Side-chain swaps in a nanobody against Peroxin-5

The starting design was a nanobody (VHH) that lay across several helices of Peroxin-5 and a loop between them.

Target sequence: MSPEDADVHIVLGVLYNLSREYDKAIASFKTALQLKPQDYSLWNKLGATQANSIQSADAVLAYQQALDLKPNYVRAWANMGISYANQVILVWHNDRSIMLLTV

Starting nanobody: QVQLVESGGGLVQAGGSLRLSCAASGFTYDIDIMHWYRQAPGKEREWVAAISWKVGSTHYADSVKGRFTISRDNAKNTVYLQMNSLKPEDTAVYYCNVIVFRPSSSTGRYWGQGTQVTVSS

Predicted complex (target, then binder):
Amino acid sequence: MSPEDADVHIVLGVLYNLSREYDKAIASFKTALQLKPQDYSLWNKLGATQANSIQSADAVLAYQQALDLKPNYVRAWANMGISYANQVILVWHNDRSIMLLTV
Amino acid sequence: QVQLVESGGGLVQAGGSLRLSCAASGFTYDIDIMHWYRQAPGKEREWVAAISWKVGSTHYADSVKGRFTISRDNAKNTVYLQMNSLKPEDTAVYYCNVIVFRPSSSTGRYWGQGTQVTVSS
């Protein structure tokens, strides 16, 4: 039950996200979070992947969890703002998503 | 229908111990992660401890390591926080936070109402 086990799932999540296999990426990050539930950067990665798969409401929940763990996590605040803006844009225009750089 | 009930708070002298409980009911999916947070008056809420329900791994904030122990009773859907060697700076309202990973990739987040812990000098 080592940190290395979580690292495998993190790497898989990143690779799946890059290949646009978002459901697999999300599953990988959720598995990593079972091993390192306090890791606020993992919560941000989950949120970014959910945002990439046009799940902006779910992304906000993940970013909020990251902020619950680290309130001054600037990247999560920025990403959460983008996800709220994208929800408004998607509702009104139904065809647009704007994302800040996410890792 | 979903309920989280914290209990076990109270007034204790410095150096003393308390055991908090967070009982979960009404959940249709298995709980995945439980956190304890605390918030002192005039301060931001801070993370205290976490336990993974399925894996059982435990994690602690540096300020409580060696003094607090998080544990679970899966049969009762209850998590505990054993707080030893309490200090006045541990005075806060303690909240449990439950995470549920649903099959459709959505995440459920739930908060209890909190239980007051007061540590007198």

Numbering runs sequentially along each chain, with no antibody scheme. Every structure and binding effect here was computed, not measured.

The nanobody's CDR1 and CDR2 covered the target from L33 to Q38. In CDR3, I99 and F101 rested on the target's W43, while S105 reached over to its I26, K30, Q50 and Q55. The binder's H35, Y37, N97 and R109 hydrogen-bonded to target Q65, and its R45 and R109 formed salt bridges with target D68.

When I31->P + T58->I + S105->T went into the binder, predicted affinity for the target rose. Binder positions 31 in CDR1 and 58 in CDR2 had no steady contact before or after. In CDR3, T105 kept the serine's contacts and added packing on target Q55, plausibly because threonine offers a methyl group alongside its hydroxyl. Binder S57 also settled against target L35, while S52 lost a hydrogen bond to target Q34. No single swap could take the credit, and all three were carried forward.

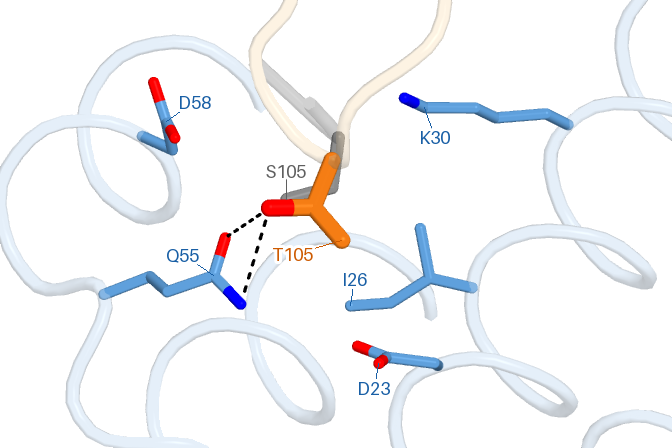
S105->T near target D23, I26, K30, Q55 and D58, with the old side chain gray, the new one orange and target residues blue. Each close-up shows one of several predicted models, with close polar atoms joined by dashes; the description keeps to bonds found in a majority of the models.

So here was the deal with the I33->Y + T105->S + T107->L variant: it was predicted to bind about as well as the best design so far. In CDR1, tyrosine kept the isoleucine's packing on target L33, P37 and W43, and added contact with Q34 and a hydrogen bond to the K30 backbone. In CDR3, leucine at 107 packed on target L61 and A62, where threonine had made little contact. But serine at 105 lost its hold, and binder H35 lost its bond to target Q65. Gains and losses may have cancelled, and nothing was kept.

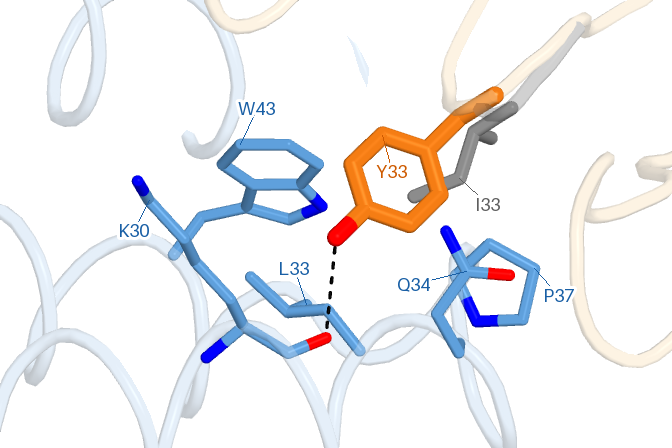
I33->Y among target K30, L33, Q34, P37 and W43.

If I had to sum up the prediction for K54->R + S104->A in a word, it'd be neutral. Either basic side chain at CDR2 position 54 only grazed target Q34, and either small one at CDR3 position 104 only brushed the area around target K30. Binder T105 lost its hydrogen bond to target Q55 at no evident cost. The best design so far stood.

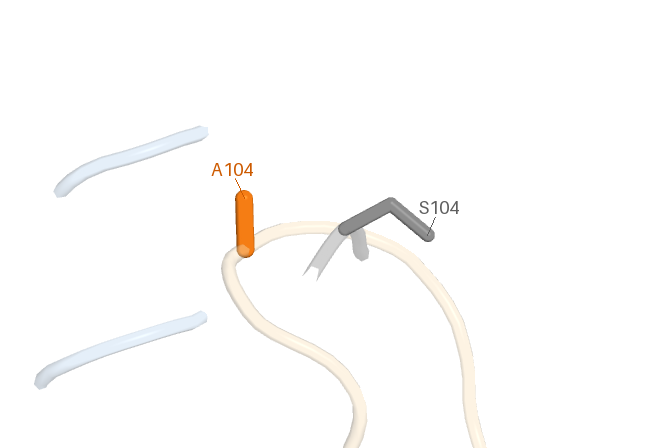
S104->A, with no target residue close enough to draw.

For S106->G + T107->I, relative to the best design so far, modelled binding improved. The binder's hydrogen bond from 106 to target K30 used the backbone, so it survived the loss of the side chain. Isoleucine at 107 packed on target L61 and A62, a nonpolar patch that should suit it better than threonine. Glycine may also have let CDR3 settle, since binder R102 gained a backbone bond to target K30. Both swaps were kept, their separate shares unknown.

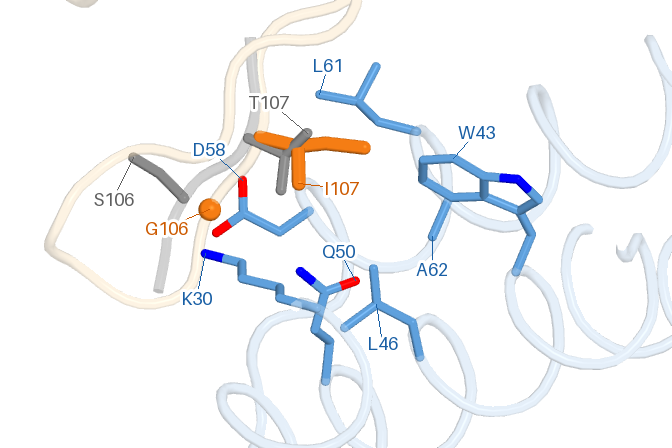
S106->G + T107->I with target K30, W43, L46, Q50, D58, L61 and A62.

The S57->T + N97->S variant showed reduced predicted binding. In CDR2, threonine at 57 loosened the packing that serine had on target L35. At the base of CDR3, serine at 97 lost the asparagine's hydrogen bond to target Q65, probably because it was too short to reach. Either loss could have mattered, and the pair was dropped.

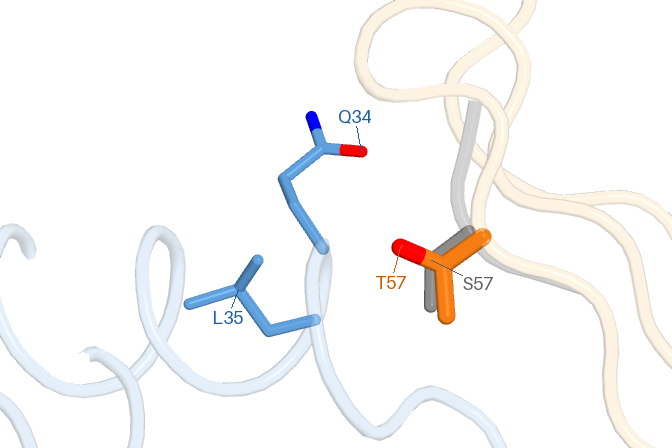
S57->T beside target Q34 and L35.

With D32->E in the binder, computed affinity held. This CDR1 position hydrogen-bonded to target Q34 with either acid, so the extra length seemed to be tolerated. Binder F101 lost packing on target L33 and W43, and Y37 on target L69, without shifting the outcome. Aspartate stayed.

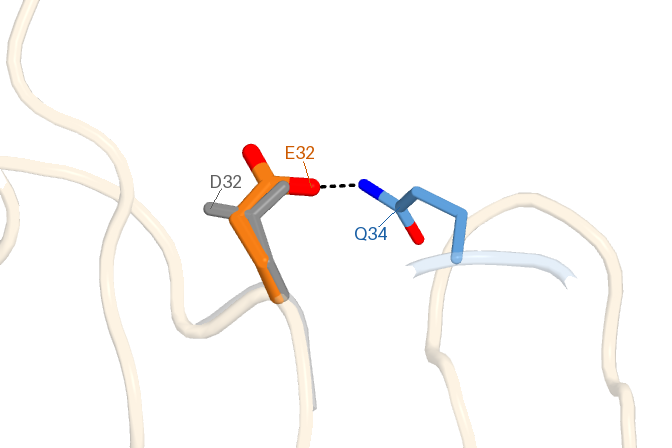
D32->E beside target Q34.

The deal with R102->P was that it bound the target better in the prediction. The contacts didn't explain this: arginine had made a backbone hydrogen bond to target K30, and proline hardly touched that residue. Proline may have stiffened CDR3 in a useful shape, or it may have helped to remove a positive charge near the lysine. The swap joined the best design so far.

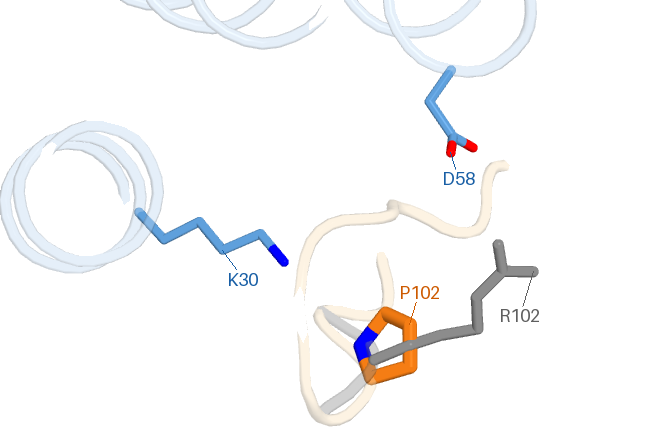
R102->P near target K30 and D58.

In a couple of words, the prediction for I99->Y + T105->R was far worse. Locally both CDR3 swaps looked reasonable. Tyrosine still packed on target W43 and Q65 and added a hydrogen bond to Q65, while arginine traded threonine's bond to target Q55 for a salt bridge with D23. However, binder N97 and R109 lost their bonds to Q65, and W111 came off target D68. My inference was that the larger side chains disturbed the surrounding fit. Neither was kept.

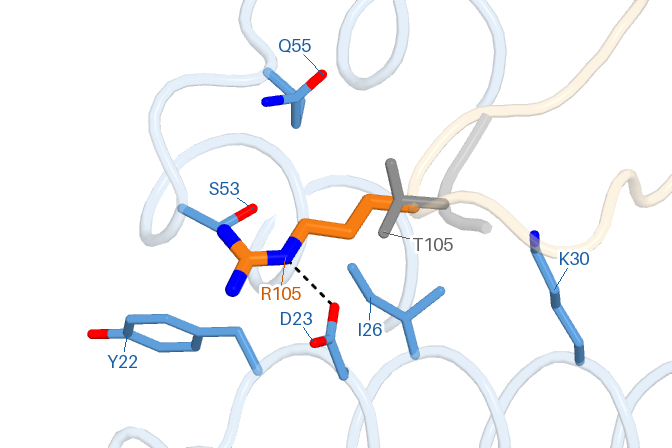
T105->R with target Y22, D23, I26, K30, S53 and Q55.

Against the best design so far, F101->D made modelled binding deteriorate. The CDR3 phenylalanine had packed on target K30, L33, Q34 and W43. Aspartate formed a salt bridge with K30 but left the others, and binder T105 lost its contacts with target I26, Q50 and Q55. An ion pair was apparently a poor exchange for a ring covering leucine and tryptophan, so F101 stayed.

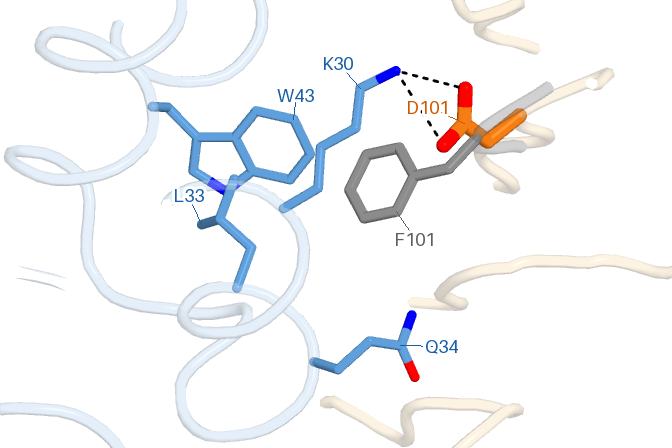
F101->D among target K30, L33, Q34 and W43.

The I99->L + R109->N variant showed sharply reduced predicted binding. Leucine packed on target W43 and Q65 as isoleucine had. The larger visible change was at CDR3 position 109, where arginine had lain along target L61, Q64 and Q65, hydrogen-bonded to Q65 and paired with D68. Short, uncharged asparagine only skimmed Q65. That made 109 the likelier cause, though leucine wasn't cleared, and both were discarded.

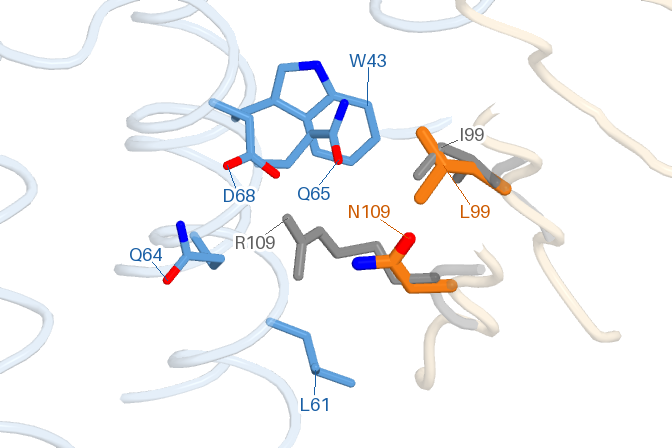
I99->L + R109->N with target W43, L61, Q64, Q65 and D68.

When G106->T + R109->E went in, predicted affinity fell steeply. Threonine kept the backbone bond to target K30 and added packing on target D58. Glutamate could still hydrogen-bond to target Q65, but it lost the arginine's packing and put a negative charge beside target D68. Turning attraction into repulsion seemed the main problem, although losing the flexible glycine might have contributed. The best design so far was unchanged.

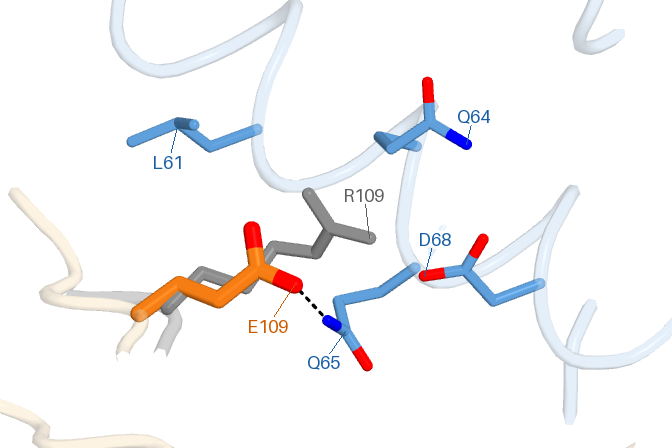
R109->E near target L61, Q64, Q65 and D68.

Here was the deal with S52->L + I99->S + R109->N: it was predicted to bind far worse. In CDR2, leucine packed on target Q34 and P37 but couldn't replace serine's hydrogen bond to the Q34 backbone. Serine at 99 made only faint contact with target W43 and Q65, and asparagine at 109 managed just a bond to the target's L61 backbone. Binder H35 also let go of Q65. The area around that glutamine looked stripped of both packing and polar partners, and none of the swaps was kept.

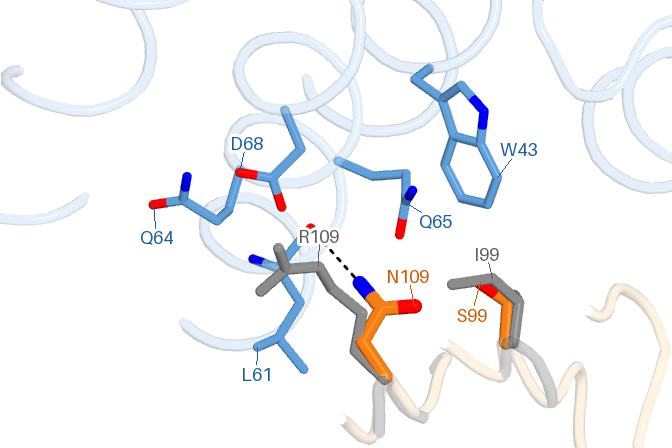
I99->S + R109->N with target W43, L61, Q64, Q65 and D68.

Summed up briefly, N97->S + I99->F was much worse in the model. Serine again lost the hydrogen bond to target Q65, while phenylalanine kept the packing on target W43 and Q65. The drop was larger than when N97->S came with S57->T, hinting that a ring fitted poorly at 99, though the contacts didn't show how. Both were left out.

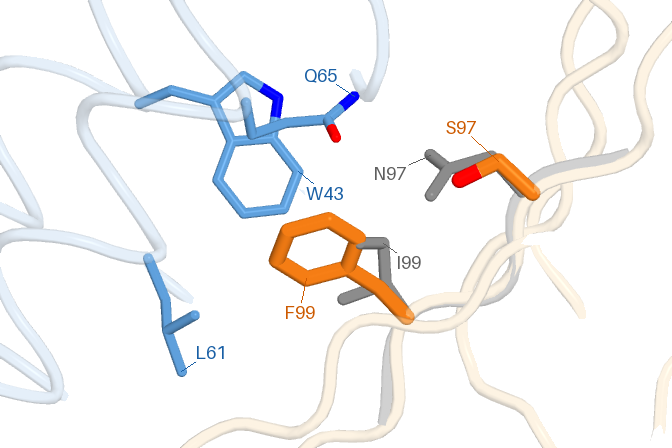
N97->S + I99->F with target W43, L61 and Q65.

For W53->M + S104->P, computed binding improved over the best design so far. Neither residue at CDR2 position 53 had a steady contact, and proline at 104, like serine, only brushed target K30. Any benefit was probably indirect, perhaps through loop shape: binder I107 gained packing on target W43 and K54 on target Q34, while F101 left Q34 and S52 shifted its bond from that residue's backbone to its side chain. Both swaps were carried forward.

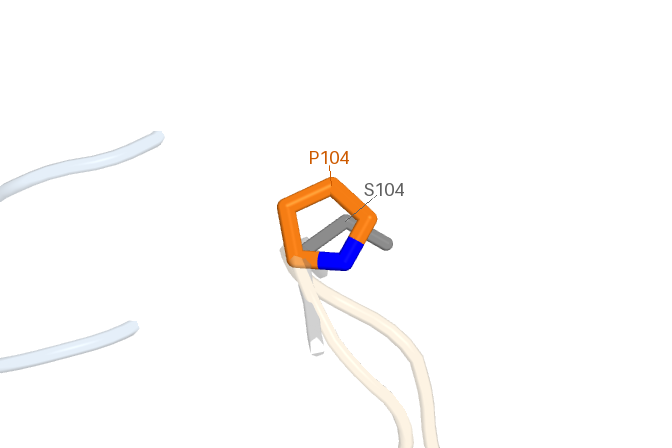
S104->P, with no target residue near enough to be shown.

The I99->R + T105->I variant showed greatly reduced predicted binding. It had no reliable pose, so new contacts couldn't be read. Arginine would have brought a long, charged side chain to where isoleucine packed on target W43, and isoleucine at 105 lacked the hydroxyl that had bonded to target Q55. Either could have hurt, and neither was kept.

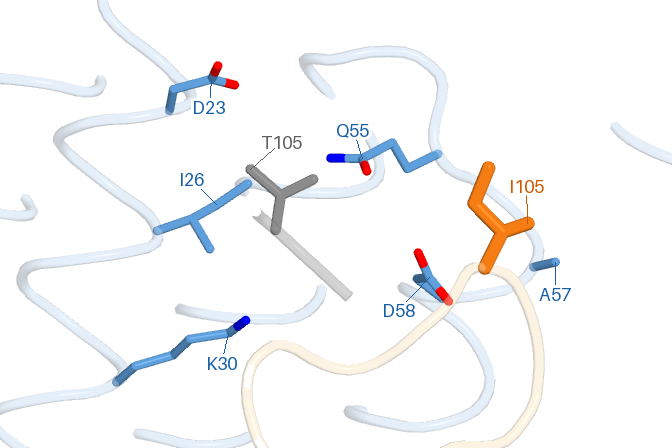
T105->I laid onto the earlier design's pose, near target D23, I26, K30, Q55 and D58.

With I99->S + I107->R in the binder, expected affinity dropped a long way, and the model couldn't place the nanobody with confidence. Both isoleucines had touched target W43, with I107 also covering target D58, L61 and A62. Arginine might in principle have paired with D58, but replacing both with polar residues presumably cost too much nonpolar packing. The isoleucines stayed.

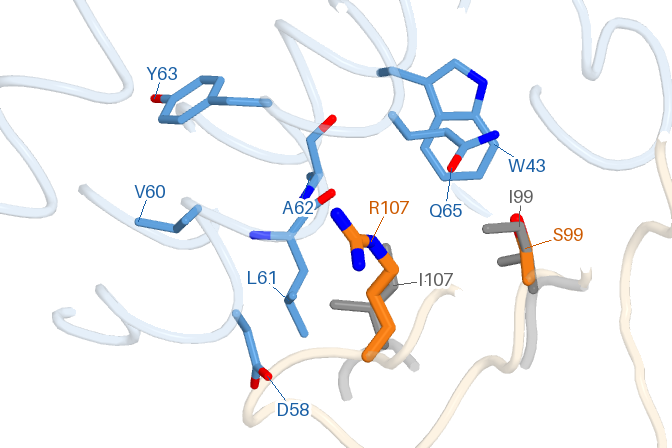
I99->S + I107->R laid onto the earlier design's pose, with target W43, D58, L61, A62 and Q65.

The deal with N97->Q + F101->N was far weaker predicted binding, again without a trustworthy pose. The longer glutamine may not have matched the asparagine's bond to target Q65. Asparagine at 101 removed the ring that had covered target K30, L33 and W43, a likely cost given what F101->D did alone. The pair was dropped.

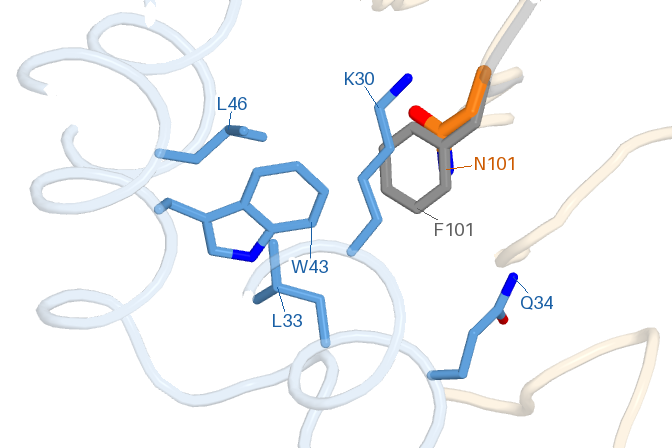
F101->N laid onto the earlier design's pose, among target K30, L33, Q34, W43 and L46.

The best design overall carried I31->P + W53->M + T58->I + R102->P + S104->P + S105->T + S106->G + T107->I. It had a confidently modelled interface and was predicted to bind far better than the start.

Final nanobody: QVQLVESGGGLVQAGGSLRLSCAASGFTYDPDIMHWYRQAPGKEREWVAAISMKVGSIHYADSVKGRFTISRDNAKNTVYLQMNSLKPEDTAVYYCNVIVFPPPTGIGRYWGQGTQVTVSS

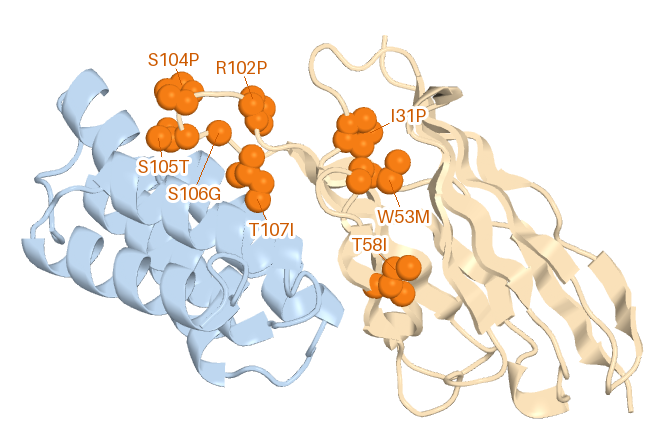
The whole final complex, with the target pale blue, the binder pale orange and side chains that differ from the start as orange spheres.

For this target, the predictions favored nonpolar cover over its L33, W43, L61 and A62, supplied by the binder's I33, I99, F101 and I107. The ring at 101 had the most direct support, since swapping it alone for an acid weakened predicted binding. Every design that replaced I99 did far worse, whether the replacement was aromatic, small, charged or leucine, although each also carried another swap.

Around the target's Q65 and D68, the predictions favored hydrogen-bonding side chains at binder 35 and 97 and a long, positive one at 109, with R45 also pairing with D68. They argued against changing the length of N97 or putting a short or acidic residue at 109, again on evidence from combined swaps. On the target's Q34 to Q38 stretch, the favored design kept polar partners at binder 32, 52, 57 and 59, and either acid served at 32.

In the middle of CDR3, they favored proline at 102 and, as parts of combinations, proline at 104, threonine at 105 and glycine at 106, probably in part for loop shape. What they advised against was giving up nonpolar packing or the bonds to target Q65 for a new salt bridge at the edge of the site.